# Fitting an antibody to a universal stress protein

Start with a tryptophan. It is the bulkiest residue in the site we are looking at, and it sits on a strand that shares this surface with neighbouring helices. Our target is a universal stress protein from Actinokineospora, and our binder is an antibody Fv.

Here is the target: MKDGLAVIVVGVDGSQASLNAFAWSAGMARRENARLVLVYVEPLANPAYWTGVGVAGAREAAVAYVDELHLDGTRYLDPIGVPWEVVHISGDPARGIEAAAEQVGADCIVVGRSRHGRVTRNLISDAARPVVVVP

And here is the starting design: VH: EVQLVQSGAEVKKPGESLKISCKGSGYLFRYREIGWVRQMPGKGLEWMGIIDVKNSKTRYSPSFQGQVTISADKSISTAYLQWSSLKASDTAMYYCARAQSINWIFEFWGQGTLVTVSS VL: DIVMTQSPDSLAVSLGERATINCKSSQSYSNNNNNKNNVAWYQQKPGQPPKLLIYWASFRASGVPDRFSGSGSGTDFTLTISSLQAEDVAVYYCQQSNRYSVTFGQGTKVEIK

In silico complex, binder last:
Amino acid sequence: MKDGLAVIVVGVDGSQASLNAFAWSAGMARRENARLVLVYVEPLANPAYWTGVGVAGAREAAVAYVDELHLDGTRYLDPIGVPWEVVHISGDPARGIEAAAEQVGADCIVVGRSRHGRVTRNLISDAARPVVVVP
Amino acid sequence: EVQLVQSGAEVKKPGESLKISCKGSGYLFRYREIGWVRQMPGKGLEWMGIIDVKNSKTRYSPSFQGQVTISADKSISTAYLQWSSLKASDTAMYYCARAQSINWIFEFWGQGTLVTVSS
Amino acid sequence: DIVMTQSPDSLAVSLGERATINCKSSQSYSNNNNNKNNVAWYQQKPGQPPKLLIYWASFRASGVPDRFSGSGSGTDFTLTISSLQAEDVAVYYCQQSNRYSVTFGQGTKVEIK
Repeated sequence: MKDGLAVIVVGVDGSQASLNAFAWSAGMARRENARLVLVYVEPLANPAYWTGVGVAGAREAAVAYVDELHLDGTRYLDPIGVPWEVVHISGDPARGIEAAAEQVGADCIVVGRSRHGRVTRNLISDAARPVVVVP
Repeated sequence: EVQLVQSGAEVKKPGESLKISCKGSGYLFRYREIGWVRQMPGKGLEWMGIIDVKNSKTRYSPSFQGQVTISADKSISTAYLQWSSLKASDTAMYYCARAQSINWIFEFWGQGTLVTVSS
Repeated sequence: DIVMTQSPDSLAVSLGERATINCKSSQSYSNNNNNKNNVAWYQQKPGQPPKLLIYWASFRASGVPDRFSGSGSGTDFTLTISSLQAEDVAVYYCQQSNRYSVTFGQGTKVEIK
């Protein structure tokens, strides 16, 4: 018998909206005694990688962000007793977040409201589990 | 750029000890997991084990438990694979690889360290 | 003691034709609710380390051409090269893993017919 939330996925991309989603989901994970899975989906098929021009800059930014997520988990989640992990994958954000949620057995997905709304809209339209959108 | 740079080729005799290294750069080494993979000449890939560098927790393949030691030094961003007493059957290429995530799928690989053990 | 068995052991395919490699697990790690289809495919060319092609059975790794695709679930997984190119001559390995162990298939050598 399930007793509420055990695994929460939060989609992160470095935006203020995703930071708000992270903060909200951290609080929920603590209250629910759940673990938090931070999912960053790096865009697939970056044209800069195909030409080699600008490749180091774009790729280095993605690597640095993943490092920052590990620091954030250590800095902000460890003190409140929330178990956590980081998932870094490549592809379409909505598809990647949903796939990561399926892979880890997430009970819900938390995302920030993005300026374009496309990722949020795509997640909701095909939702296999509850989606929480944090303003 | 994420890189795993391994130590150079080794030629050893049976019974000698050996410690080979894998230095990670371009990312925060201490927060990631490093696996080791053996490839004997003309053979396939064999997973030897993995270390979670953050907490120094290791997991070994049953075939390699007690045969090698996996370790890491966070201060110099380096993982190690070590034998106390080499055998001729240890002749192989050894790769280190960084796990993509907790899924233990290896996205970044070192160039390999060839170890030759012969009398 | 999980065994990953690839078939065939070697495969000769004409340029531009489809190549299909199968991988079967003796038991499924993926029947655990946290490890569904945690299967990868690697390409290894002579003198080079393996290169990740596919993860989670069907997700292409960064920089991998569209002609490579993965499918399958449970114990049966497939790597498909839709239109074989000269540079695709290599040995291909499947891998299954969980939080406890990693197992590679024995490899499939792909050659130009």

Numbering runs sequentially along each chain, without an antibody scheme. The structures and binding changes you will see are all computed, reflecting how a model rates each variant's interface, and none is measured.

That tryptophan is target W84. In the starting model, the heavy chain meets the target helix bearing V63, D67, H70 and L71, while the light chain covers target I89 and the helix from R95 to Q103. Each step edits the best design so far and is compared with it.

## 1. Heavy G26Y and heavy R32V

We try heavy G26Y with heavy R32V, both in CDR-H1, and computed binding goes down. The glycine only grazes target V63, while the arginine rests against target H70. The variant cannot be placed reliably, so its contacts are unknown. A ring in place of glycine might crowd the loop, but we cannot separate the edits. Both are dropped.

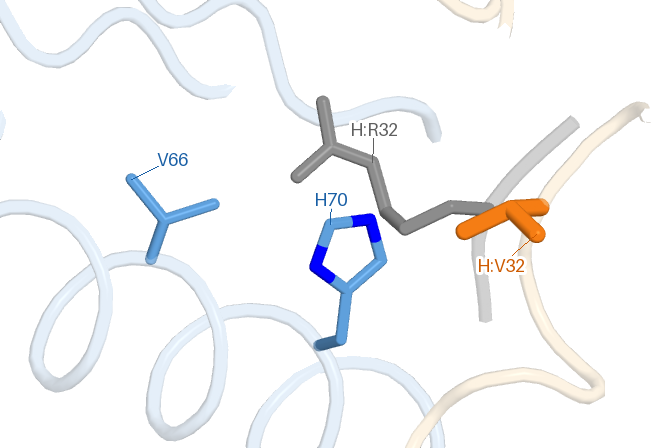
Heavy R32V near target V66 and H70, with the old side chain gray, the new one orange and target residues blue. These views use one predicted model apiece and draw its polar contacts as dashes; the discussion ignores those that don't recur across predictions.

## 2. Heavy L28V

Heavy L28V, also in CDR-H1, is expected to reduce affinity. The leucine lies against target D67 and L71, and its backbone hydrogen-bonds to D67. Valine gives no trustworthy pose. It is shorter and branches nearer the backbone, so it may fit this patch less well. Leucine stays.

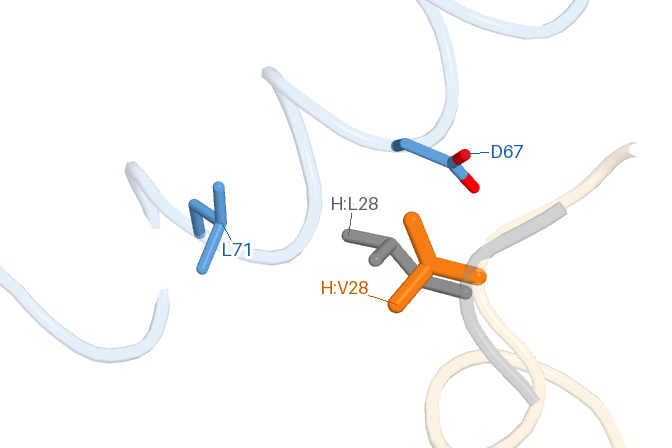
Heavy L28V, overlaid on the earlier pose, with target D67 and L71.

## 3. Light N35I

Over in CDR-L1, light N35I comes out ahead in the prediction. Asparagine and isoleucine both just brush target Q103, so the contacts do not explain the gain. A nonpolar group may simply suit this edge of the interface. We carry light I35 forward.

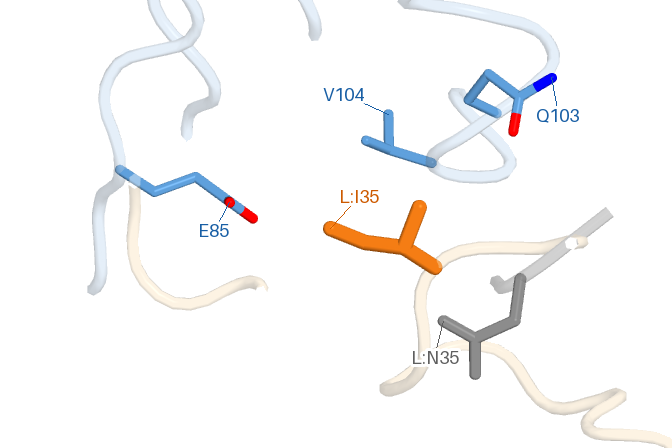
Light N35I with target E85, Q103 and V104.

## 4. Heavy Y27W and heavy L28N

Together, heavy Y27W and heavy L28N are predicted to diminish binding sharply. The CDR-H1 tyrosine only skims target V63 and D67, and the leucine holds its place on D67 and L71. With a larger ring and a polar amide there, the pose becomes uncertain. Losing leucine's nonpolar surface could matter, though the tryptophan may share the blame. We keep neither.

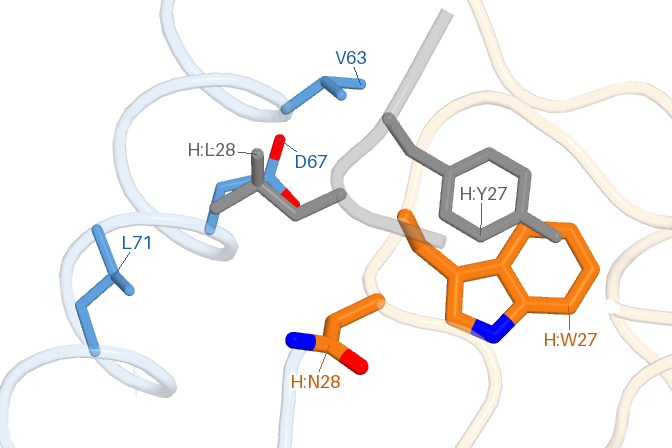
Heavy L28N and heavy Y27W with target V63, D67 and L71.

## 5. Heavy I102L and light K36Y

With heavy I102L and light K36Y, computed binding goes down a long way. The isoleucine, in CDR-H3, leans on target E85, and the lysine, in CDR-L1, forms a salt bridge with target E102. No dependable pose emerges. Tyrosine cannot supply that positive charge, and leucine branches differently from isoleucine, so either edit could be costly. Both are set aside.

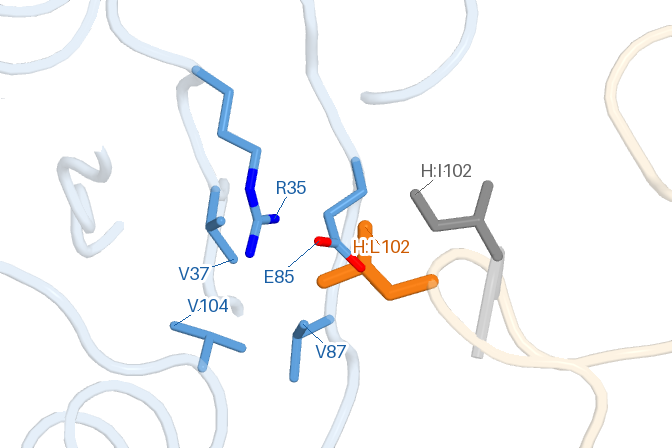
Heavy I102L, overlaid on the earlier pose, with target residues including E85, V87 and V104.

## 6. Heavy L28I

Heavy L28I underperforms in silico. Isoleucine keeps the backbone hydrogen bond to target D67 and still sits against D67 and L71, so the contacts offer no explanation. Like valine, however, it branches at its first side-chain carbon, which suggests that shape matters here as well as greasiness. We retain leucine.

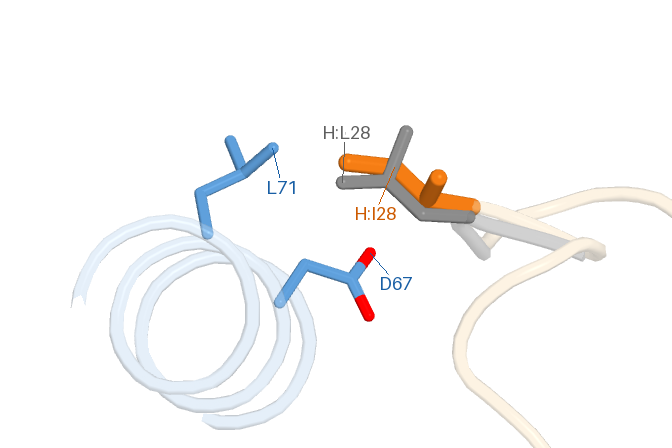
Heavy L28I with target D67 and L71.

## 7. Heavy R32D and light K36Y

Pairing heavy R32D with light K36Y is expected to reduce affinity greatly. The arginine lies by target H70 and the lysine pairs with target E102, while the variant's placement is unresolved. Positive charge is lost and an acid added opposite an acid-rich site, which may be unfavorable. Light K36Y has now featured in two large drops, but never alone. Neither edit is kept.

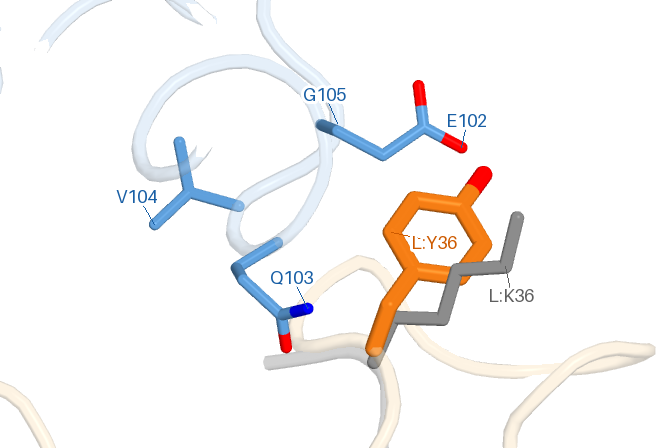
Light K36Y, overlaid on the earlier pose, with target E102, Q103, V104 and G105.

## 8. Light N34Q and light I35T

Light N34Q plus light I35T, neighbours in CDR-L1, comes out behind in the prediction. Light 34 has no lasting target contact with either side chain, and threonine loses isoleucine's faint touch on target Q103. Elsewhere, the salt bridge from heavy K54 to target D78 disappears. The result fits a nonpolar preference at light 35 without proving it. We discard the pair.

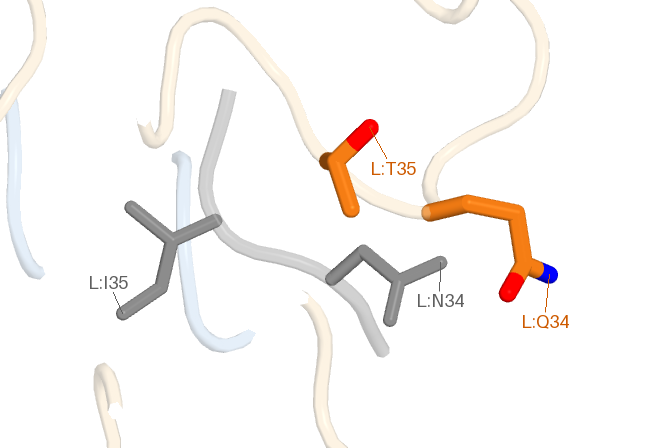
Light I35T and light N34Q, with the old binder overlaid on the new pose and no target residue near enough to draw.

## 9. Heavy L28I and heavy K54Y

Combine heavy L28I with heavy K54Y, and the design underperforms badly in silico. Beforehand, the leucine sits on target D67 and L71 and the CDR-H2 lysine pairs with target D78. Afterwards, the model cannot settle on a pose. Heavy L28I alone costs less, so tyrosine probably adds to the penalty, through bulk or lost charge. Neither goes forward.

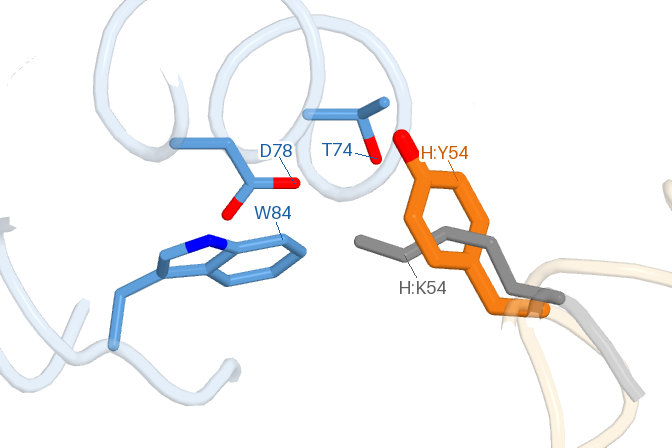
Heavy K54Y, overlaid on the earlier pose, with target T74, D78 and W84.

## 10. Heavy Y31F and light S62P

Heavy Y31F with light S62P is predicted to boost binding. In CDR-H1, the tyrosine contacts target L71 and T74, whereas phenylalanine, lacking the hydroxyl, contacts H70 and L71. In CDR-L2, the serine only grazes target L44 and R59, whereas proline settles against R59. Both edits offer more nonpolar character, and either could account for the gain. Both join the best design so far.

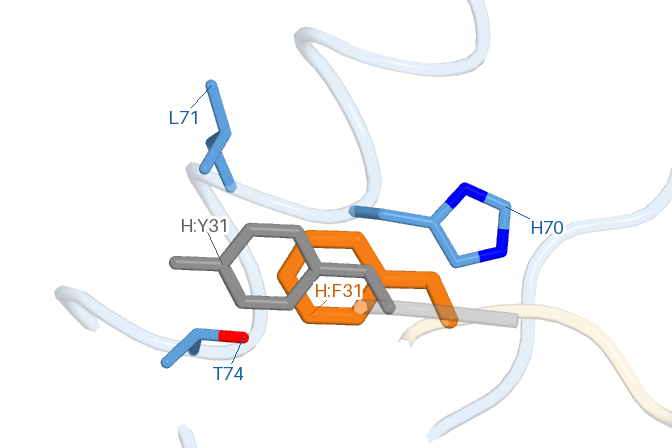
Heavy Y31F with target H70, L71 and T74.

## 11. Heavy Y27F

Heavy Y27F leaves computed binding about level. Either ring makes only glancing contact with target V63 and D67, so this CDR-H1 hydroxyl appears to contribute little. The tyrosine stays.

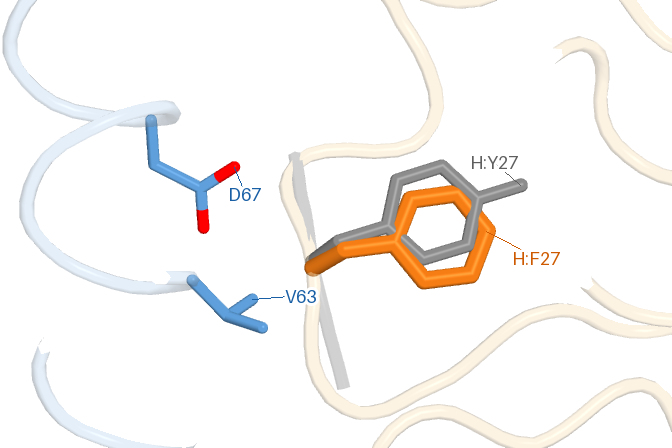
Heavy Y27F with target V63 and D67.

## 12. Light I35F

Light I35F is expected to leave affinity roughly unchanged. Isoleucine brushes target Q103, the ring brushes V104 as well, and light F59 gains contact with target G96. This CDR-L1 position seems to accept either nonpolar shape, with no clear reward for extra size. We stay with isoleucine.

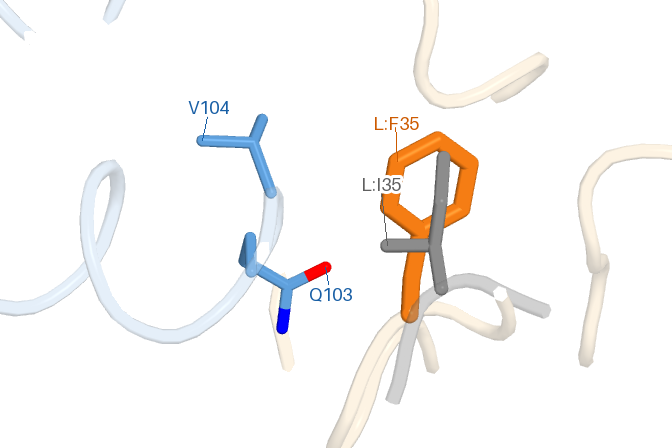
Light I35F with target Q103 and V104.

## 13. Heavy R32T

Heavy R32T comes out about even in the prediction. The arginine by now only skims target V66 and H70, and threonine makes no persistent contact. Elsewhere, heavy Q100 gains a hydrogen bond to the backbone of target H88, while heavy E1 moves against target E60, bringing like charges together. These shifts may cancel. Arginine looks dispensable in this design, but the edit is not adopted.

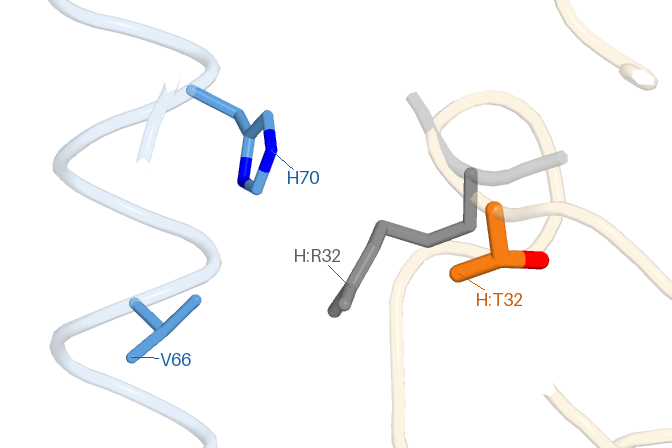
Heavy R32T with target V66 and H70.

## 14. Heavy L28P

Heavy L28P is predicted to diminish binding severely. Leucine's fit on target D67 and L71 gives way to a complex that cannot be modelled with confidence. Proline has less reach, constrains the loop and has no backbone NH to donate, which could disrupt the hydrogen bond to D67. Leucine remains.

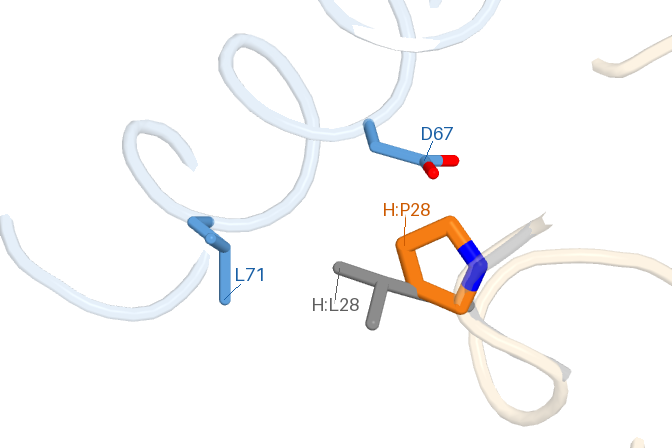
Heavy L28P, overlaid on the earlier pose, with target D67 and L71.

## 15. Heavy K54R and heavy Q100L

Now we try heavy K54R with heavy Q100L, and computed binding goes up. In CDR-H2, lysine's salt bridge to target D78 is replaced by arginine's slight contact with target W84. In CDR-H3, glutamine and leucine alike just graze target H88. The contacts do not explain the gain, and neither edit can claim it alone, but that salt bridge appears unnecessary. We keep both.

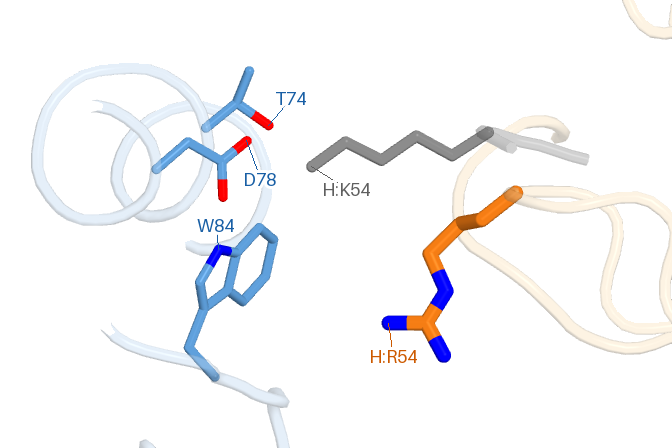
Heavy K54R with target T74, D78 and W84.

## What this target wants

The overall best carries heavy Y31F, K54R and Q100L with light N35I and S62P. It comes out far ahead of the start in the prediction, with moderate confidence in its interface.

Here is its sequence: VH: EVQLVQSGAEVKKPGESLKISCKGSGYLFRFREIGWVRQMPGKGLEWMGIIDVRNSKTRYSPSFQGQVTISADKSISTAYLQWSSLKASDTAMYYCARALSINWIFEFWGQGTLVTVSS VL: DIVMTQSPDSLAVSLGERATINCKSSQSYSNNNNIKNNVAWYQQKPGQPPKLLIYWASFRAPGVPDRFSGSGSGTDFTLTISSLQAEDVAVYYCQQSNRYSVTFGQGTKVEIK

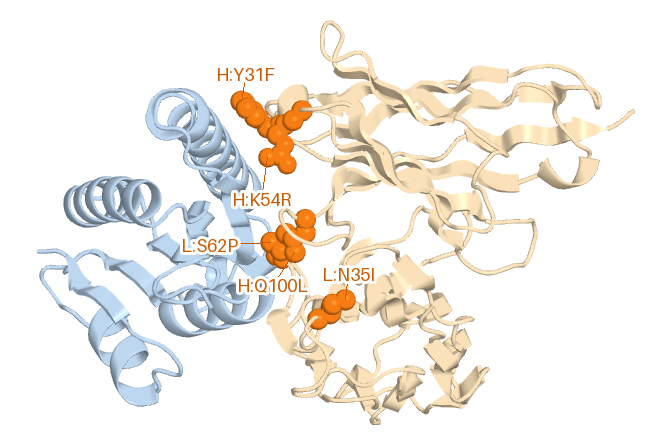
The final complex, with the target pale blue, the binder pale orange and side chains that differ from the start as orange spheres.

Along the target's D67 helix, the predictions favor leucine at heavy 28, against target L71 and with its backbone bonded to D67. Phenylalanine at heavy 31 adds a ring against target H70, L71 and W84. On the strand, nonpolar heavy I102 meets target E85, V87 and V104, while heavy S101 and light Y55 hydrogen-bond to the backbone of target H88 and S90, respectively.

Across the way, aromatic light W56 and F59 cover target I89 and the R95 helix, although no step tests them. Positively charged light K36 pairs with target E102. At the edges, the predictions favor a nonpolar residue at light 35 and, as parts of paired edits, light P62, heavy R54 and heavy L100.

They disfavor valine, isoleucine and especially proline at heavy 28. With less certainty, since these edits never come alone, they also argue against asparagine there and tyrosine at light 36 or heavy 54.